Q: How can an antibody grip a surface that mixes exposed hydrocarbon with charged and polar groups? That is the problem posed by ribonuclease P/MRP subunit POP5 from Ogataea.

Target: MVRLKSRYILFEIIYPEPAEFFYRSRKDAILALHRPCDAKITPKLLVQEIKTALQNNFGDYGLSMAVSLSIKYFSNRTSTGIIRIHRDNVRYIVAALTLIRQLRGQDVIIKCSAVSGSIKKCEDKAIELSKQLMVDVNLLELFEDEDEK

Starting antibody Fv: VH: EVQLQESGPSLVKPSQTLSLTCSVTGDSVTSGYWSWIRKFPGNKLEYMGYINPDGSTVYHPSLKSRISITRDTSKNQYYLQLNSVTTEDTATYYCASDNGGVWGAGTTVTVSS VL: DIVLTQSPATLSVTPGDSVSLSCRASQSVLINLHWYQQKSHESPRLLIKYAMLLQSGIPSRFSGSGSGTDFTLSINSVETEDFGMYFCQQSFNQHLTFGGGTKLEIK

Predicted starting complex, target first:
């Protein structure tokens, strides 16, 4: 008997559409792009959206690729999550994430930011991305303050 | 400058509904997330919940059956209702901005017969 | 719920001492950990956002570090105005939680 190995997919939900409200600075615009996702988005909703994308684009065969799919954790406030899936099915799940264009009526891009055999490596990558975002936001704040003078 | 001020009763009887108002000046109640936080005797803080820009709410699971956060955009106010209170709900209640940068002064509410 | 455990519960120091306050999360919160100060009869005051970003108007003797599950607030050369309660708070998931607090008091 061969035991199947899992892979972990770090994903980010990005909101590309222009904000409907006035931005006070470029810092605010960048934060809006990486804004918290809708509080009603849940792991169960995301699993269903992935399965729907697989069904619509690949039929019953594609849906069968989601049998071992689970979301290990998800954060609305960071718009990030980690999917556990069988290694042979990773590319179908990555394709499904790319094909999802809306969540709860809002346009999204779901970015696959890492694929690893270790959930710890996905967590470390998420930490790195969050730190880089904070660095970029601080740099833009300094430049915008100088321009206002 | 953003300012928040809590108002409401300082005494509520057990089993009744606690109702508090937060008045917001210097920003719109629709432009961010607006929170209710309480501090118990013994210096413990509880994040009760918040209202999103779109009007949807997120509540602490332990309070979900009893709590309601709403707003009135014409008055630029948002509200806390906590149903079926007990003496364990005695606390200082704060309203706060999304990022925790601005807090109201707090209002102490005692639940007692 | 993500449980935040702060230690020590109480820290007694003399002005001029340097101190470190610990916050440990029950699961990774990445860098979504924030620090607040609350003095007697005052509202909480935000000190540090995202583990390490010192807020405007906060003295540079305050600093934050850590990521994942282990976070530290450091105060270099404690001043008399620094005594009070310190809380960590996570914003990783939608159910925001506070730590139990550390009381910083004069020895």
């Amino acid at each position: 008997m061969v035991r199947l190995k899992s892979r972990y997919i770090l994903f980010e939900i990005i909101y590309p559409e222009p904000a409907e409200f006035f931005y006070r600075s470029r810092k605010d615009a960048i934060l809006a792009l990486h804004r918290p996702c809708d509080a009603k988005i849940t792991p169960k909703l995301l699993v269903q959206e992935i399965k729907t994308a697989l069904q619509n684009n690949f039929g019953d065969y594609g849906l069968s690729m989601a049998v071992s799919l689970s979301i290990k954790y998800f954060s609305n406030r960071t718009s990030t999550g980690i999917i556990r899936i069988h290694r042979d099915n990773v590319r179908y799940i990555v394709a499904a994430l790319t094909l999802i264009r809306q969540l709860r009526g809002q346009d999204v891009i779901i970015k696959c930011s890492a694929v690893s055999g270790s959930i710890k490596k996905c967590e470390d990558k998420a930490i790195e991305l969050s730190k880089q975002l904070m660095v970029d936001v601080n740099l833009l704040e300094l430049f915008e303050d100088e321009d206002e003078k | 400058e953003v300012q928040l001020q809590e108002s409401g009763p300082s005494l509520v009887k057990p089993s009744q509904t606690l109702s508090l108002t937060c008045s917001v000046t210097g920003d719109s109640v629709t432009s961010g997330y607006w929170s209710w936080i309480r501090k118990f005797p013994g210096n413990k803080l509880e994040y009760m919940g918040y209202i999103n820009p779109d009007g949807s709410t997120v509540y602490h699971p332990s309070l979900k059956s009893r709590i309601s956060i709403t707003r009135d955009t014409s008055k630029n106010q948002y509200y806390l209702q906590l149903n079926s209170v007990t003496t364990e709900d005695t606390a200082t209640y704060y309203c706060a901005s999304d990022n925790g940068g601005v807090w109201g002064a707090g209002t102490t509410v005692t639940v007692s017969s | 719920d993500i449980v935040l455990t702060q230690s020590p519960a109480t820290l007694s120091v003399t002005p001029g001492d340097s101190v470190s306050l610990s916050c440990r999360a029950s699961q990774s919160v990445l860098i979504n950990l924030h620090w607040y100060q609350q003095k007697s009869h005052e509202s909480p005051r935000l000190l540090i956002k995202y583990a390490m970003l010192l807020q405007s108007g906060i003295p540079s003797r305050f600093s934050g570090s850590g990521s994942g599950t282990d976070f530290t607030l450091s105060i270099n050369s404690v001043e008399t105005e620094d005594f009070g309660m310190y809380f960590c708070q996570q914003s990783f998931n939608q159910h925001l939680t506070f730590g139990g607090g550390t009381k910083l008091e004069i020895k």

A: It must cover the nonpolar patches while giving buried polar groups partners. Initially, the light chain lies against the target's helix around I127 and M134, and its CDR-L3 reaches the strand and loop from Y73 to R77. Numbering is sequential along each chain. All structures and outcomes here are computed, not measured.

Q: Are light N32Q and N93D likely to reinforce the interaction?

A: Yes, greatly, by prediction, and this variant becomes the current lead. The longer Q32 rests against target T78, which asparagine only grazed. D93 still just brushes target R77, though its negative charge may suit that arginine. Light S91 gains a backbone hydrogen bond to R77, and light Q94 settles against it. Neither change can be credited alone.

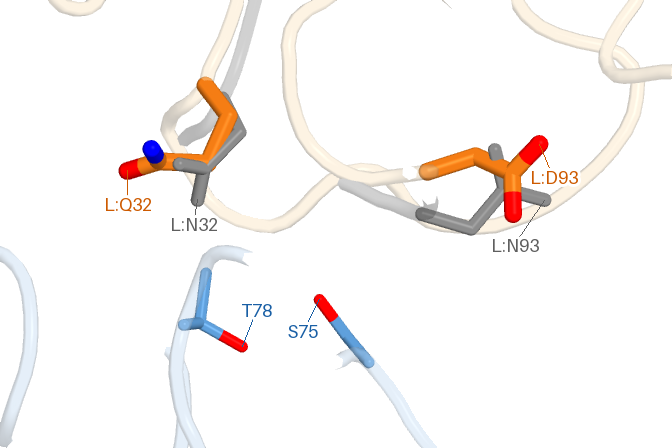
Light N32Q and N93D near target S75 and T78, with old side chains gray, new ones orange and target residues blue. Throughout, dashed lines are the polar contacts of just the one model drawn; the text counts only contacts that most of the models share.

Q: Is light L30R with F92Y an improvement?

A: No, a large predicted step backward, with no reliable placement on the target. L30 lay against the helix at A126 and I127, and F92 against Y73 and S75. Added polarity may suit these contacts poorly.

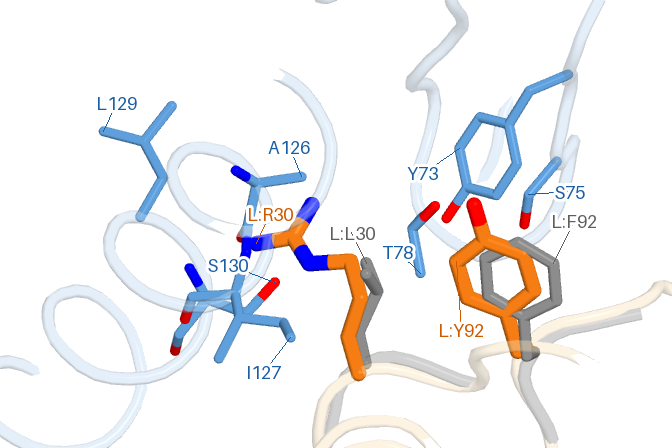
Light L30R and F92Y overlaid on the earlier pose, near target Y73, S75, A126 and I127.

Q: How would light Q32W and L53K change the interaction?

A: They are predicted to weaken it. W32 keeps target T78 and adds S130 and M134. In CDR-L2, K53 trades faint contact with M134 and N138 for L139, L140 and a salt bridge to E141. These extra contacts don't explain the loss.

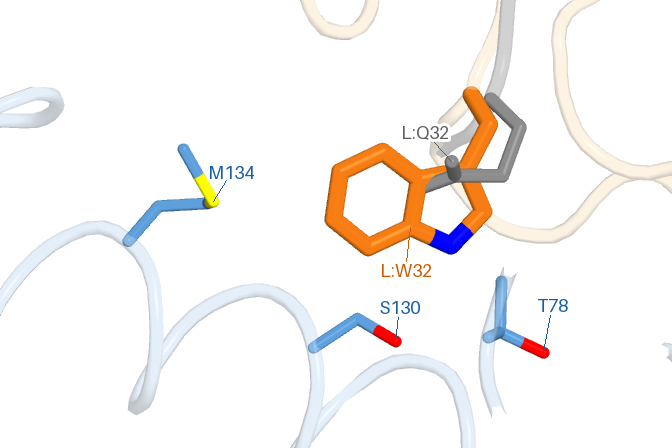
Light Q32W beside target T78, S130 and M134.

Q: Are light F92A and Q94F likely to strengthen binding?

A: No, predicted binding stays about level, and neither is kept. A92 gives up the ring's packing on target Y73 and S75, but hydrogen-bonds through its backbone to S75 and R77. F94 extends from R77 to A39 and N76, perhaps compensating.

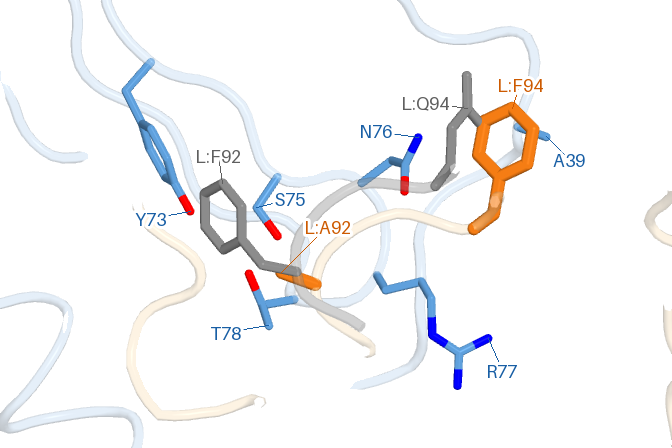
Light F92A and Q94F among target A39, Y73, S75, N76 and R77.

Q: Does light L30R with S91R beat the current lead?

A: No, it is predicted to be far worse. R30 keeps its helix contacts and forms a salt bridge with target E123, while heavy D98 forms one with target R77. But R91 replaces serine's backbone hydrogen bond to R77 with a nearby positive charge, and heavy Y50 loses its bond to R77. Repulsion plausibly outweighs the gains.

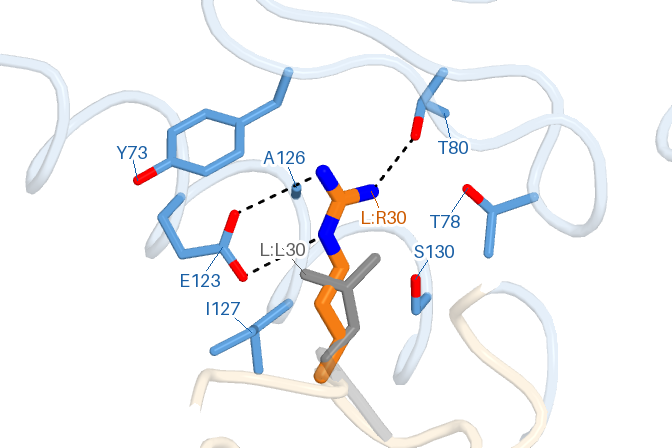
Light L30R near target T80, E123, A126 and I127.

Q: What would heavy G100S and light L53V do?

A: They would strengthen predicted binding, and both enter the current lead. The shorter, branched V53 sits against target M134, which leucine hardly reached, and light Q94 picks up target A39. Heavy position 100, in CDR-H3, has no stable contact either way. A snugger nonpolar fit may help, though serine could act indirectly.

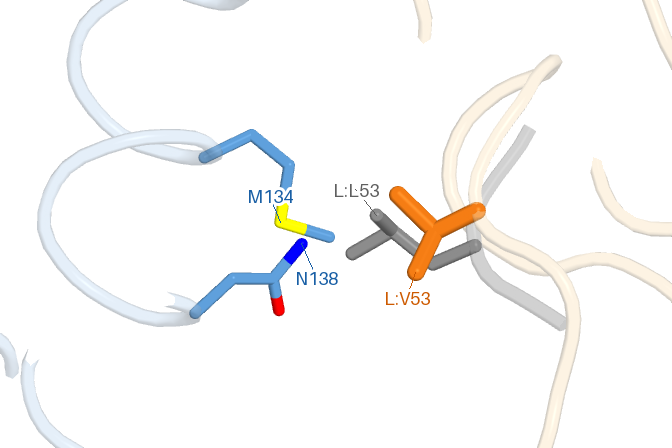
Light L53V beside target M134 and N138.

Q: Are heavy Y33E and light V53K likely to reinforce the interaction?

A: No, they are expected to undermine it severely, leaving no dependable binding arrangement. Y33, in CDR-H1, covered target P36, and V53 met M134. Both nonpolar contacts are offered a charge instead, which is probably costly.

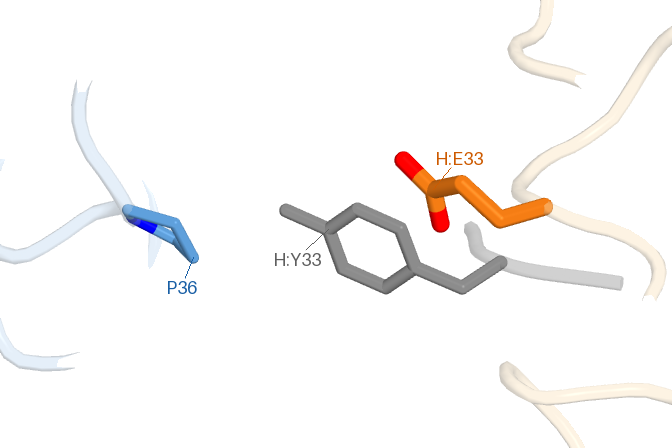
Heavy Y33E overlaid on the earlier pose, beside target P36.

Q: Is heavy Y33E with light M52E an improvement?

A: No, predicted binding falls sharply, and the complex is again poorly defined. M52 lay along target K131. Glutamate might seem a natural partner for lysine, but any attraction fails to offset replacing methionine and the ring on P36.

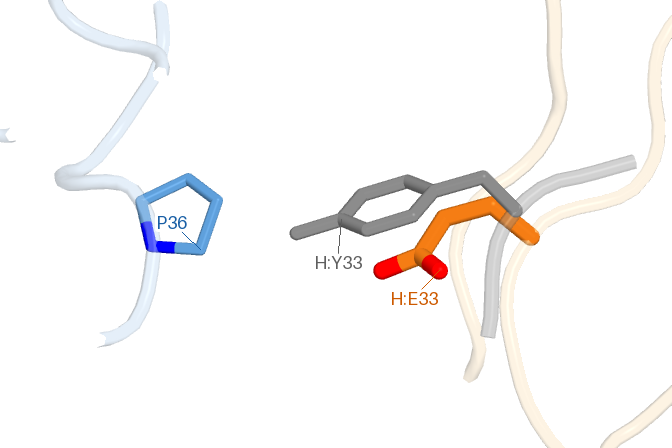
Heavy Y33E set onto the earlier pose, next to target P36.

Q: How would light V29I and V53K affect binding?

A: They would weaken it, by prediction. Position 29, previously without stable contact, just reaches target Y73. K53 leaves M134 for a hydrogen bond to N138 and a salt bridge to E141. Such polar pairs compete with water and may not repay the lost packing.

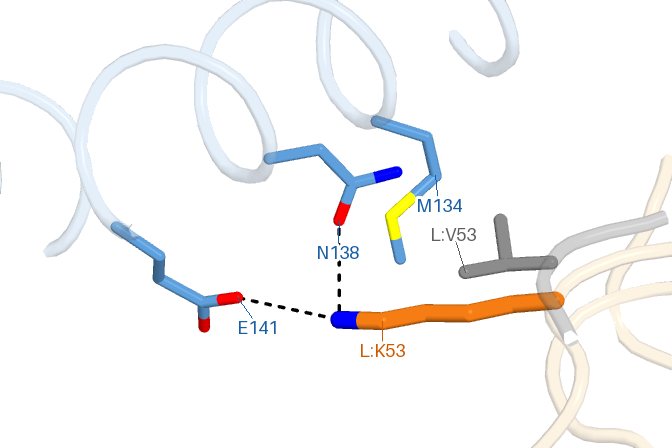
Light V53K near target M134, N138 and E141.

Q: Are heavy Y50H and light I31W likely to tighten the grip?

A: No, the prediction is much poorer, with no trustworthy pose. Heavy Y50, in CDR-H2, hydrogen-bonded to target R77, and the shorter histidine may not reach. I31 fitted against S130 and K131, where tryptophan may be too bulky.

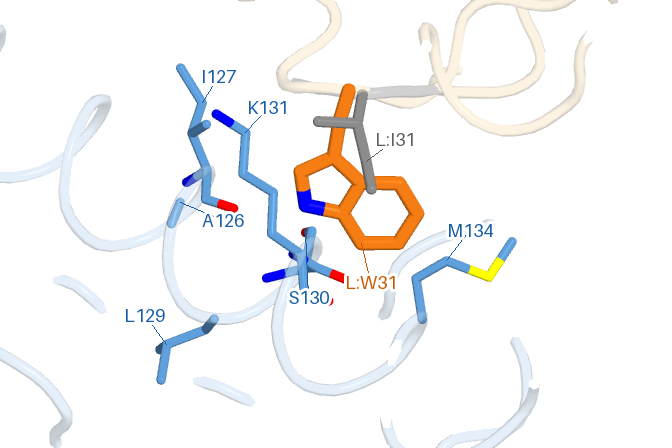
Light I31W overlaid on the earlier pose, near target I127, S130, K131 and M134.

Q: Is heavy Y33V with light L30F better than the current lead?

A: No, a large step backward in the predictions. V33 loses tyrosine's hold on target P36. F30 keeps Y73, A126 and I127, and exchanges T78 for I82 and E123. Uncovering the proline may be the cost, or the new ring may fit awkwardly.

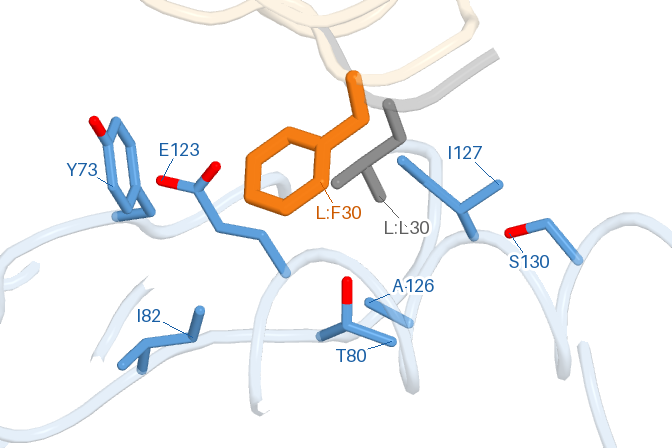
Light L30F among target Y73, I82, E123, A126 and I127.

Q: How would light S91I and Q94K change the interaction?

A: They would weaken it greatly, the model suggests, and no convincing pose emerges. S91's backbone bonded to target R77, while Q94 lay against A39 and R77. Isoleucine may crowd the arginine, and lysine may repel it.

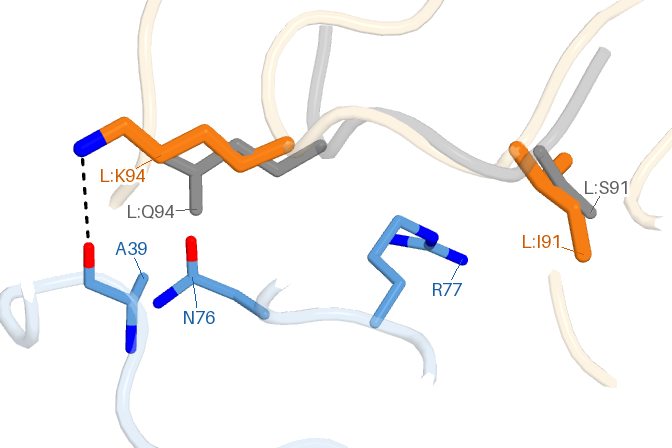
Light S91I and Q94K overlaid on the earlier pose, near target A39, N76 and R77.

Q: Are light I31L and F92V likely to reinforce binding?

A: No, they are predicted to undermine it badly. L31 adds target I127 to S130 and K131. V92 retains Y73 and the backbone bond to S75, but packs less widely. Elsewhere, heavy Y50 loses R77, light Q94 loses A39, and heavy D54 nears the like-charged target D38, suggesting an unfavorable shift of the whole antibody.

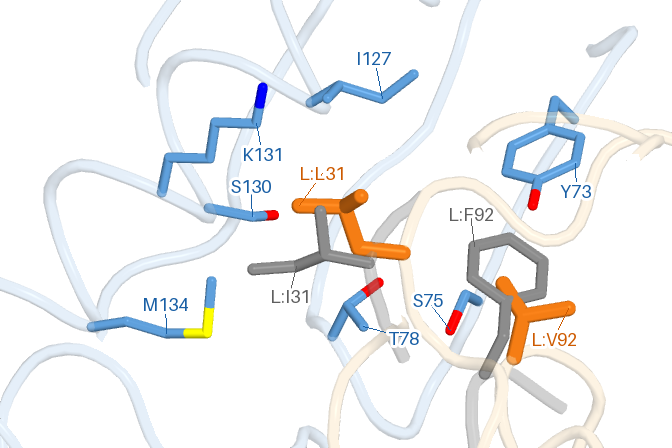
Light I31L and F92V near target Y73, S75, I127, S130 and K131.

Q: Is heavy Y33F with light Y50D an improvement?

A: No, it is computed to be far worse. F33 still covers target P36, but D50 scarcely reaches M134, where tyrosine packed, and light Q94 loses A39. Swapping a ring for a short acid beside methionine seems the likelier cause, though the missing hydroxyl at heavy 33 could matter.

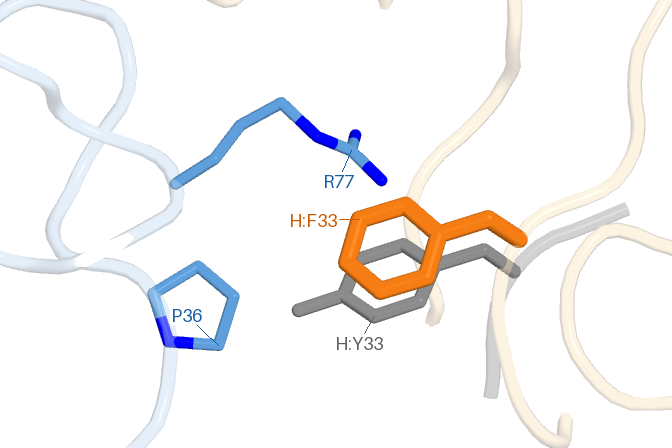
Heavy Y33F near target P36 and R77.

Q: What would light L30F and Q94Y do?

A: They would sharply weaken predicted binding, leaving the pose uncertain. L30 nestled among target Y73, T78, A126 and I127, and Q94 met A39 and R77. A ring at 94 was tolerated alongside F92A, whereas both variants with F30 fare badly, so crowding at 30 is a reasonable suspicion.

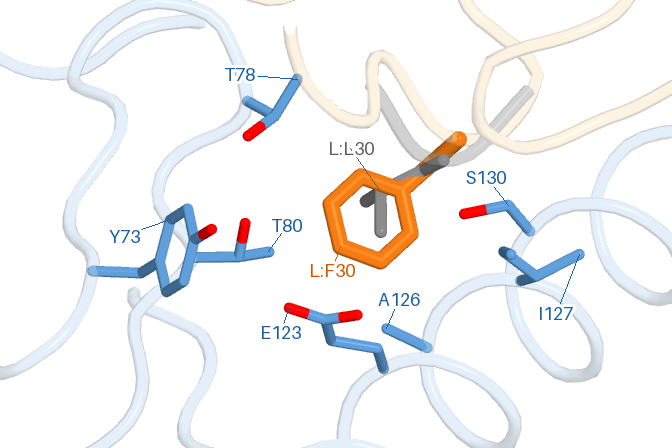
Light L30F overlaid on the earlier pose, among target Y73, T78, A126 and I127.

Q: Are heavy N99G and light D93N likely to reinforce the interaction?

A: No, a large loss is predicted. Heavy 99 has no lasting target contact and light 93 only grazes R77, before and after, yet heavy Y50 loses its bond to R77. Removing the acid or loosening CDR-H3 could be responsible; the local contacts cannot say.

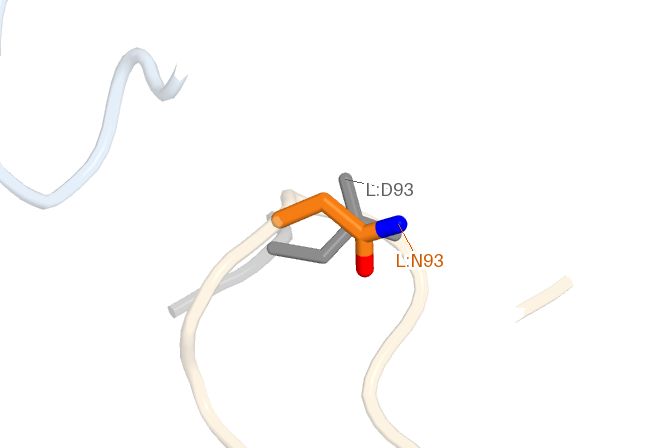
Light D93N, with no target residue close enough to be drawn.

Q: Which design comes out best?

A: The one carrying light N32Q, N93D and L53V with heavy G100S. It is predicted to bind far better than the start, with moderate confidence in its interface.

Its sequence: VH: EVQLQESGPSLVKPSQTLSLTCSVTGDSVTSGYWSWIRKFPGNKLEYMGYINPDGSTVYHPSLKSRISITRDTSKNQYYLQLNSVTTEDTATYYCASDNSGVWGAGTTVTVSS VL: DIVLTQSPATLSVTPGDSVSLSCRASQSVLIQLHWYQQKSHESPRLLIKYAMVLQSGIPSRFSGSGSGTDFTLSINSVETEDFGMYFCQQSFDQHLTFGGGTKLEIK

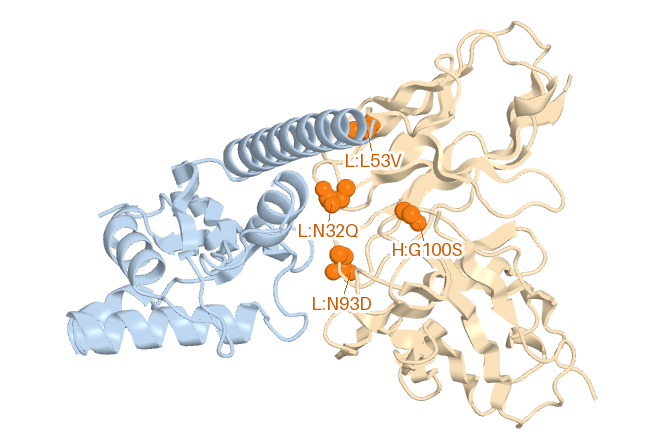
The final complex, with target pale blue, binder pale orange and side chains that differ from the start as orange spheres.

Q: What does this target want from a binder?

A: Changes came in pairs, so individual preferences are inferred. Along the target's helix, the predictions favor compact aliphatic residues at light 30 and 31, with light Y50 and V53 against M134 and light M52 along K131. They favor light Q32 against T78 and an aromatic ring at heavy 33 over P36.

Around target R77, they favor heavy Y50's hydrogen bond, a small serine at light 91, neutral packing from light 94 and 96, and possibly an acid at light 93. Light 92 supplies a backbone bond to S75, and its ring appears dispensable when paired with F94.

The predictions argue against positive charge beside R77, extra bulk at light 30 to 32, and trading nonpolar contacts for charged ones, even when a salt bridge forms.